Client: The target is restriction endonuclease subunit R from Microbacterium, possibly only one domain of it, and the binder is a nanobody. Both chains are numbered sequentially from their first residue.

Target sequence: VPQLSAASRVGARGIRLPIGQAGTELLTLLQPLLHELDLVLYEEIQGQQAPNNPSVAPALDAIAGLADERVRVLVDISMLMPALPVTYLHELRQGGVPSDLLARLENDWRDPATHDAVTALLRAGKIPPRIHTLFMNLLIRFGRSDAADLQGILPLVGAFHLKFWDLDDDGGRVSQPLHDLGSLLRGTGFTGTLTSEWGGHEWLQDDPTEMTRSHLALAGAALAEPALVEPAPAARAAL

Starting nanobody: DVQLVESGGGLVQPGGSLRLSCAASESILNADFVAWYRQGPGEQRELVAVILILGKIYYADSVKGRFTISRDNAKNMVYLLMSNLRPEDTAVYYCNRNDEDPWGQGTQVTVSS

This is the structural model for those sequences.
Amino acid sequence: VPQLSAASRVGARGIRLPIGQAGTELLTLLQPLLHELDLVLYEEIQGQQAPNNPSVAPALDAIAGLADERVRVLVDISMLMPALPVTYLHELRQGGVPSDLLARLENDWRDPATHDAVTALLRAGKIPPRIHTLFMNLLIRFGRSDAADLQGILPLVGAFHLKFWDLDDDGGRVSQPLHDLGSLLRGTGFTGTLTSEWGGHEWLQDDPTEMTRSHLALAGAALAEPALVEPAPAARAAL
Amino acid sequence: DVQLVESGGGLVQPGGSLRLSCAASESILNADFVAWYRQGPGEQRELVAVILILGKIYYADSVKGRFTISRDNAKNMVYLLMSNLRPEDTAVYYCNRNDEDPWGQGTQVTVSS
């Protein structure tokens, strides 16, 4: 039996595991217990774990096949980065990441050539040692998916983590994923949870409580705001 | 904390092979990445190979085609199969999960004619 080492935090109603960690056999075994204890088990997708990723899709299929409201997907919006956090880019610059790569990271996060440049630096062994840990987030933590990529799995989703790192919203880098999520969920009848989750502790010293409070205000506004179409009153209450 | 213990190093002739092992005290299934590093005399620790949580693998250019990283989640093991070894591969080899403390003692590989 694999050790479950995830720092799973039980949400208001559930248990969290990384996507694919349990497998169909264990999930099936757990179903009676989840129902008895009135719990939901969430498998989380985040970062670069897009629904169509060959390593992710089978786990989503397994969850779909169980057809059990107590086995659901949790989506972390770190998948939906239009651009990287401003403070993260600052740390990479201070750590000595080459300026031509930084320019790509600052301006062209979603361009496949940017990913190629990141991996080239890794393979060349040229990542400055003192920033290596933070640099690895470019391969793991920050995704390039569109909110529309989630459309097909929405029936499986019971919760969202509204991951953020800082609150510098230049060009909508913090708010745009929230706007996109709001648009995706409008009219779907989604009744799950949306939880603010601060990730900035990896490089920032800010107060987590103050960051979360500020983020909730931003997220509340962004989730309610329609794109270019005037929202129906009910859509604005979707918080 | 997950503790990782390296083993399998030794003295080998140029062109030889070794298989290094990295034993984890807890599951590594959900680690963001597990990587092998090496540090030669008077040098900084440098990346050799990394396997990401979803199985994507990257190698340093200096070892690509000669080294193979793999993992066995059931045994909580990560391996580095080193082939066609060269004198410049001489180093202490370390594995680490997520680049988190603590680092192990490493395992010495010496390639000497």

Every structure and every outcome we discuss is computed by a model; none has been measured in an experiment.

Client: Start with Leu54 to Val in CDR2. What does the leucine do in the parent, and what happens when it is shortened?

Consultant: Leu54 of the binder lies against the target's Gln49 and Ser55, and its backbone hydrogen-bonds to Ser55. The mutation brings a predicted loss, a plain one, so the parent stays as it is. Val54 keeps only slight contact with Gln49 and Ser55, and the backbone hydrogen bond is no longer seen. Valine is just as greasy but smaller, so the likely reason is that it fills less of the space beside these loop residues.

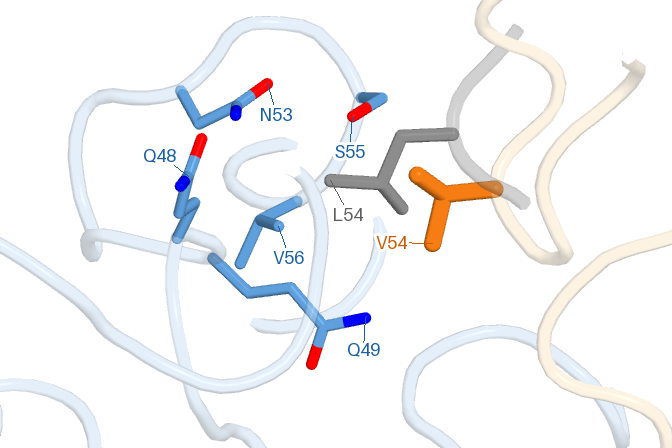
Close-up of Leu54 to Val, with the old side chain in gray, the new one in orange and target residues including Gln49 and Ser55 in blue. Dashes in these pictures mark polar contacts in a single prediction; the text counts only contacts that most of the models share.

Client: Two positions earlier in CDR2 is another leucine. What about Leu52 to Val, in the same parent?

Consultant: Leu52 rests on the target's Ile140, a helix residue, in a contact between two hydrophobic side chains. With valine there, the design is far less likely to bind, by the model, and the parent is kept. The model can't settle on a reliable placement for this variant, so there are no new contacts to read. The smaller side chain may give up packing against Ile140, but without a trustworthy pose that remains a guess.

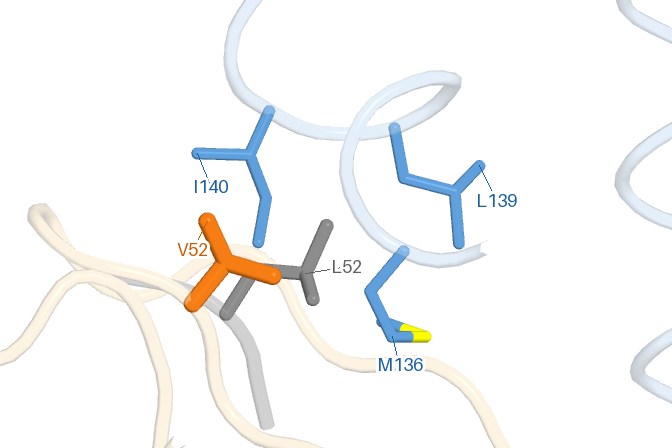
Close-up of Leu52 to Val, with the target's Met136, Leu139 and Ile140 drawn.

Client: Now CDR3. Asn98 to Asp swaps a neutral side chain for a negatively charged one of almost the same size. What is Asn98 touching?

Consultant: Very little: it only grazes the target's Thr133. Even so, the modelled interaction gets plainly stronger with aspartate, and this design becomes the new parent. Asp98 makes the same light contact with Thr133 as the asparagine did. The added charge is the obvious difference, but the listed contacts don't show how it would help, so the gain has no clear structural explanation.

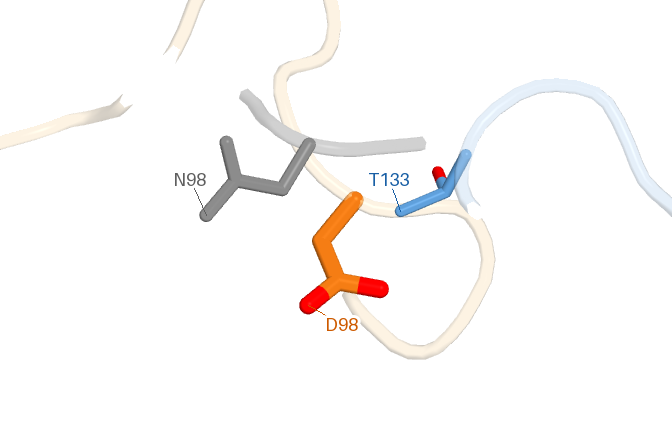
Close-up of Asn98 to Asp, with the old binder laid onto the new pose and the target's Thr133 drawn.

Client: With Asp98 in the parent, turn to CDR1. Asn30 to Phe puts a large aromatic ring where there was a small polar side chain. What does the asparagine contact?

Consultant: Asn30 sits against a single target residue, Pro18, in a strand. Phenylalanine gives a clear predicted gain, and the design carrying both Asp98 and Phe30 is now the parent. Phe30 reaches the target's Ala7, Arg16 and Leu17 as well as Pro18. Elsewhere, the binder's framework residue Asn73 picks up a hydrogen bond to the target's Gln21. The likely reason is the broad hydrophobic surface of the ring, which can cover more of this patch than asparagine can.

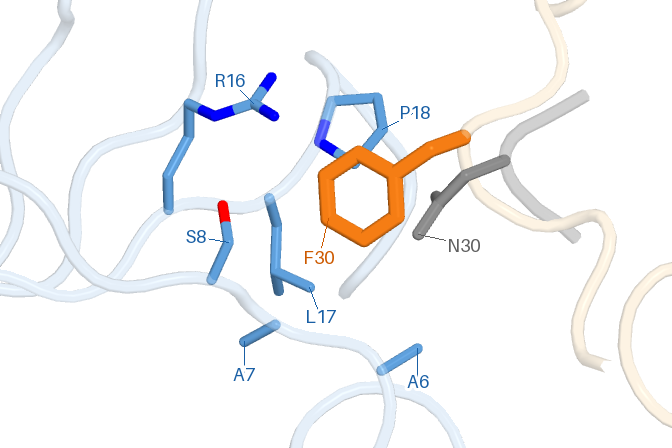
Close-up of Asn30 to Phe, with target residues including Ala7, Arg16, Leu17 and Pro18 drawn.

Client: What if the side chain at that position is removed altogether, Phe30 to Gly?

Consultant: That takes away the ring that lies over the target's Ala7, Arg16, Leu17 and Pro18. The mutation makes the design less likely to bind, by the model, and the parent keeps Phe30. Gly30 has no lasting contact with the target, and the hydrogen bond from the binder's Asn73 to the target's Gln21 disappears too. Since glycine has no side chain to offer, the loss fits the idea that this patch rewards hydrophobic cover.

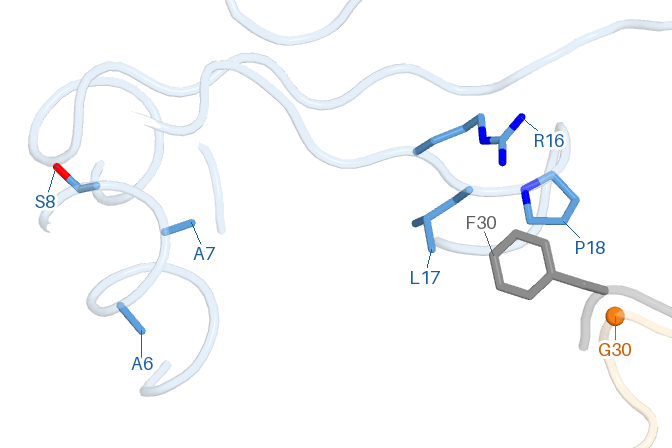
Close-up of Phe30 to Gly, with target residues including Ala7, Arg16, Leu17 and Pro18 drawn.

Client: Its neighbour, Leu29 to Ile, changes only the shape of the side chain. Where does Leu29 sit in the current parent?

Consultant: Leu29 nestles against the target's Ala6, Pro18 and Gln21. Swapping it for isoleucine leaves the prediction essentially level, so the parent is not replaced. The contacts do loosen: Ile29 only skims Leu17, Pro18 and Gln21, and no longer reaches Ala6. The two side chains are equally hydrophobic and alike in size, which may be why the model is so tolerant here.

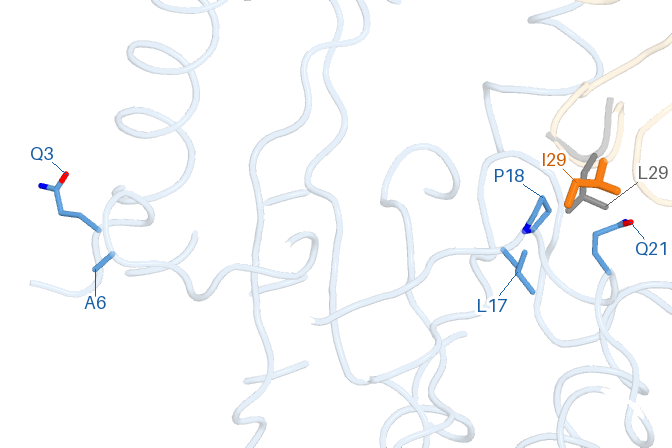
Close-up of Leu29 to Ile, with target residues including Ala6, Leu17, Pro18 and Gln21 drawn.

Client: Tyr58 to Glu, at the end of CDR2, replaces an aromatic residue with an acid, and the target has an arginine nearby. What is at stake?

Consultant: Tyr58 spans three target residues: Thr119, Leu122 and Leu139. The predicted loss with glutamate is large, and the parent stands. Glu58 does form a salt bridge with the target's Arg123 and still touches Leu122, but contact with Thr119 and Leu139 is gone. Further off, the binder's Phe30 loses Arg16, Gln44 loses Pro129 and Val50 loses Met136. The new charge pair apparently doesn't repay the loss of an aromatic side chain from a largely hydrophobic spot.

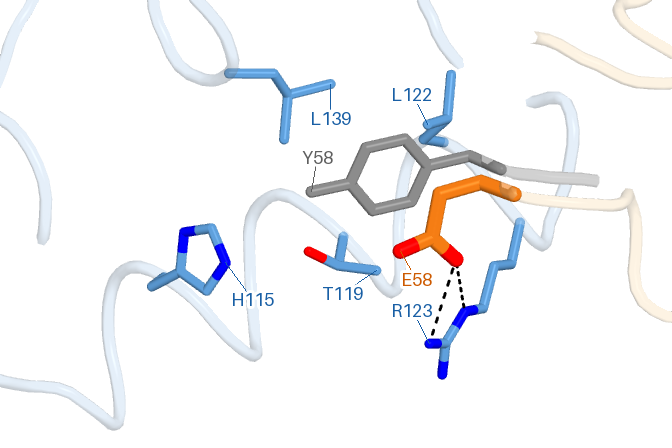
Close-up of Tyr58 to Glu, with target residues including Thr119, Leu122, Arg123 and Leu139 drawn.

Client: Back in CDR1, Phe33 to Trp exchanges one aromatic ring for a bigger one. What does Phe33 hold on to?

Consultant: It packs against the target's Thr133, Met136 and Ile140. With tryptophan, the model sees no real difference, and the parent remains in place. Trp33 keeps Thr133 and Met136 but gives up Ile140, while the binder's Tyr37 gains a hydrogen bond to the target's His132. One contact lost and one gained may roughly cancel, and both side chains are large and aromatic.

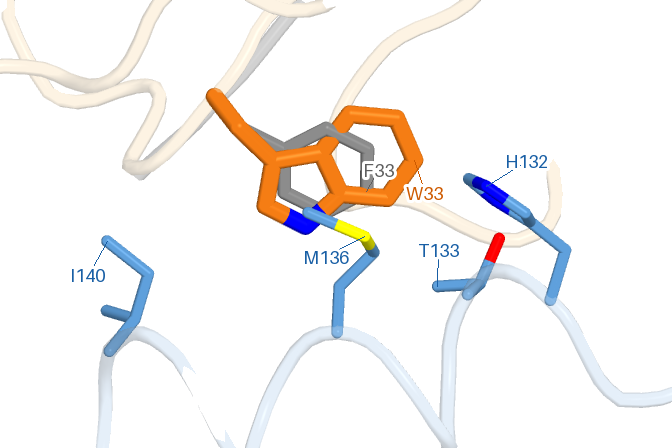
Close-up of Phe33 to Trp, with the target's His132, Thr133, Met136 and Ile140 drawn.

Client: Return to position 58 with a hydrophobic residue that has no ring: Tyr58 to Leu. The tyrosine's contacts are still Thr119, Leu122 and Leu139?

Consultant: Yes, all three on the target. Leucine weakens the modelled interaction plainly, though less drastically than glutamate does, so Tyr58 stays. Leu58 retains only Leu122. The binder's Phe33 also loses its contact with Thr133, and the hydrogen bond from Asn73 to the target's Gln21 is lost. Leucine is hydrophobic but smaller than tyrosine, so insufficient reach is a reasonable inference.

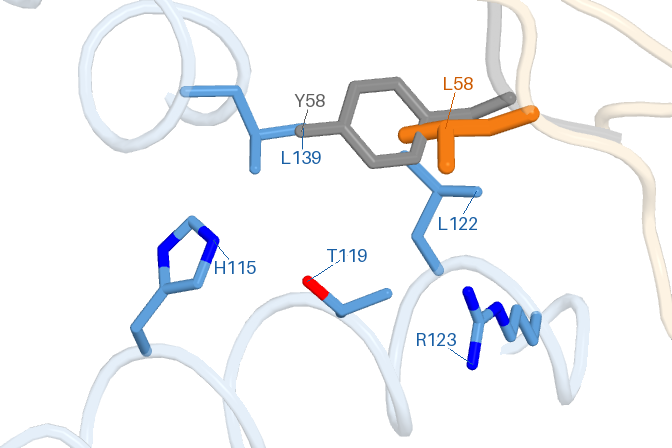
Close-up of Tyr58 to Leu, with target residues including Thr119, Leu122 and Leu139 drawn.

Client: Val50 to Ile adds a little hydrophobic bulk in CDR2. What does the valine touch?

Consultant: Only the target's Met136. The larger residue brings a predicted loss, a plain one, and the parent keeps Val50. This is despite an extra contact: Ile50 touches Leu122 as well as Met136. The binder's Phe30, meanwhile, loses its contact with Arg16. Perhaps the added bulk disturbs the fit, but the contacts alone don't settle why the design fares worse.

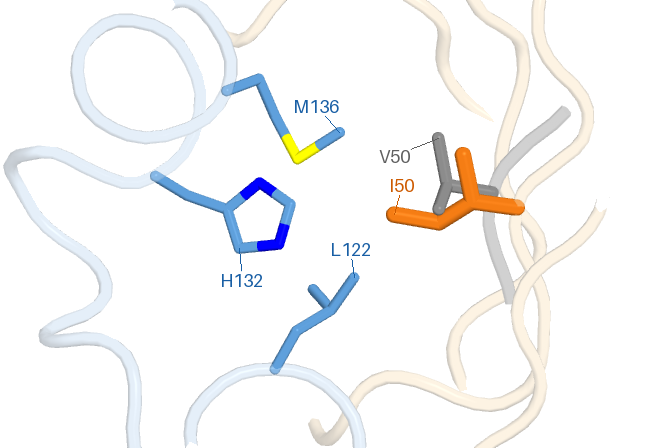
Close-up of Val50 to Ile, with the target's Leu122, His132 and Met136 drawn.

Client: In CDR3, Asp99 to Glu keeps the negative charge and lengthens the side chain. What does Asp99 do?

Consultant: It packs on the target's Thr133, and its backbone hydrogen-bonds to that same residue. The longer acid makes next to no difference to the prediction, so the parent is unchanged. Glu99 preserves both the packing and the backbone hydrogen bond, which likely accounts for the level result. It also comes near the target's Glu202, another negative charge, which is unlikely to be a help.

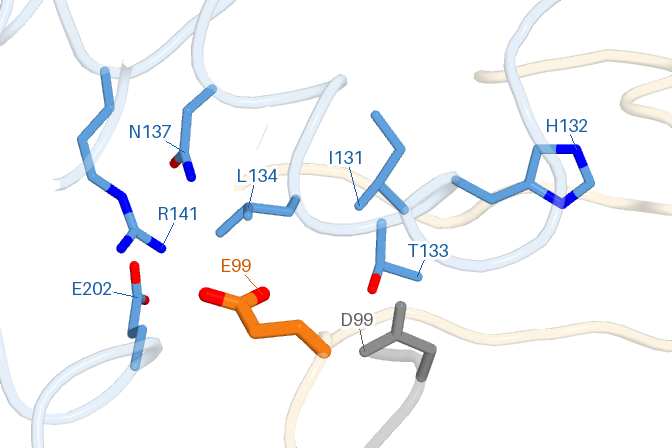
Close-up of Asp99 to Glu, with target residues including Thr133 and Glu202 drawn.

Client: One more substitution at position 58: Tyr58 to Asn, small, polar and uncharged. Does it hold the tyrosine's place against Thr119, Leu122 and Leu139?

Consultant: No. The design becomes far less likely to bind, by the model, and the parent still has Tyr58. Asn58 touches only the target's Leu122, and the whole pose shifts. The binder's Phe30 loses Arg16 and its Gln44 loses Pro129. Asparagine lacks both the size and the aromatic surface of tyrosine, which probably leaves this spot poorly filled.

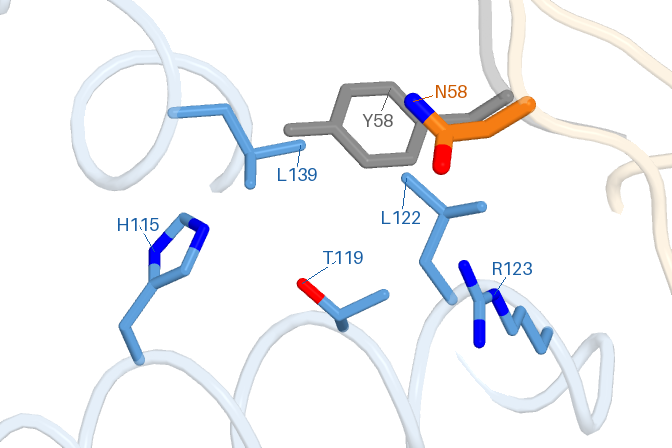
Close-up of Tyr58 to Asn, with target residues including Thr119, Leu122 and Leu139 drawn.

Client: Consider Asp32 to Thr in CDR1. What does the aspartate contribute in the parent?

Consultant: Asp32 forms a salt bridge with the target's Arg141 and packs against Ile140. Threonine causes a large predicted loss, and the parent is retained. Thr32 still packs on Ile140, but the salt bridge is gone. The binder's Asp99 gains a hydrogen bond to the target's His132, while Phe33 loses Thr133. Threonine carries no charge, so the missing partner for Arg141 is the likeliest cause.

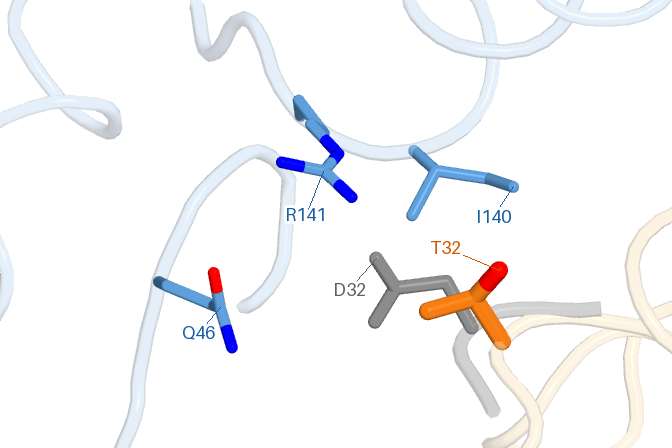
Close-up of Asp32 to Thr, with the target's Gln46, Ile140 and Arg141 drawn.

Client: And Asp32 to Gly, which removes the side chain that meets Ile140 and Arg141?

Consultant: Again the modelled interaction becomes much weaker, and Asp32 remains in the parent. The model offers no dependable pose for the glycine variant, so its contacts can't be described. Glycine can't supply a negative charge for the target's Arg141, which is consistent with the threonine result.

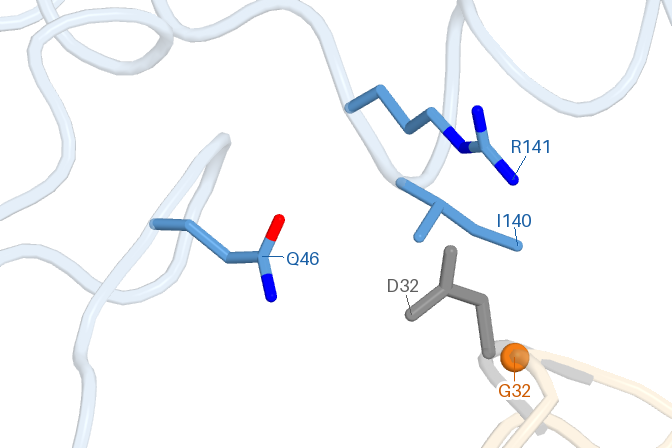
Close-up of Asp32 to Gly, with the target's Gln46, Ile140 and Arg141 drawn.

Client: Asp32 to Leu would trade the charge for a hydrophobic side chain, with Ile140 close by. How does that fare against the parent's salt bridge?

Consultant: Badly: the predicted loss is large, and the parent is not displaced. The binder settles in a different pose, where its Leu32 packs on the target's Leu30 and Leu33 instead of meeting Ile140 and Arg141. Leucine can't pair with an arginine, so the original placement has probably lost an important anchor.

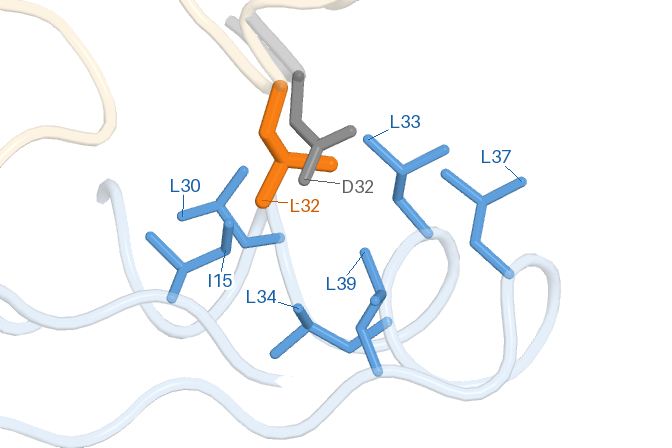
Close-up of Asp32 to Leu, with the old binder laid onto the new pose and target residues including Leu30 and Leu33 drawn.

Client: Which design is the overall best, then?

Consultant: The parent that carries Asn98 to Asp and Asn30 to Phe. Compared with the starting nanobody, its predicted gain is large, and the model is confident of its interface.

Final nanobody: DVQLVESGGGLVQPGGSLRLSCAASESILFADFVAWYRQGPGEQRELVAVILILGKIYYADSVKGRFTISRDNAKNMVYLLMSNLRPEDTAVYYCNRDDEDPWGQGTQVTVSS

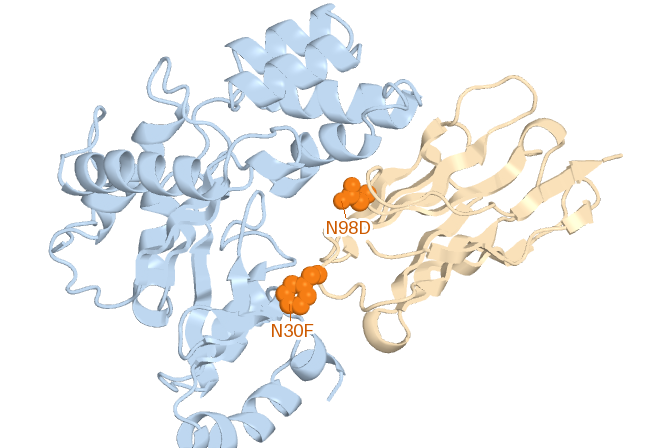
The whole final complex, with the target in pale blue, the binder in pale orange and the side chains that differ from the start shown as orange spheres.

Client: What does this target want from a binder?

Consultant: The predictions favor a negative charge at position 32, facing the target's Arg141. Threonine, glycine and leucine all fare far worse there, so avoid giving up that charge. At position 58 they favor tyrosine, which covers Thr119, Leu122 and Leu139. Leucine is the least harmful replacement tried, while glutamate and asparagine cost much more, even though glutamate finds a salt bridge.

At position 30, a large aromatic residue suits the patch formed by Ala7, Arg16, Leu17 and Pro18; asparagine and glycine both do worse. Position 33 accepts either phenylalanine or tryptophan, and position 29 either leucine or isoleucine.

In CDR2, keep leucine at 52 and 54, since trimming either to valine hurts, and keep valine at 50, where isoleucine is worse. More hydrophobic bulk is therefore not always better. In CDR3, aspartate at 98 is favored over asparagine, though the contacts don't say why, and position 99 tolerates either acid. These are the model's preferences, and whether any of these designs really binds is still unknown.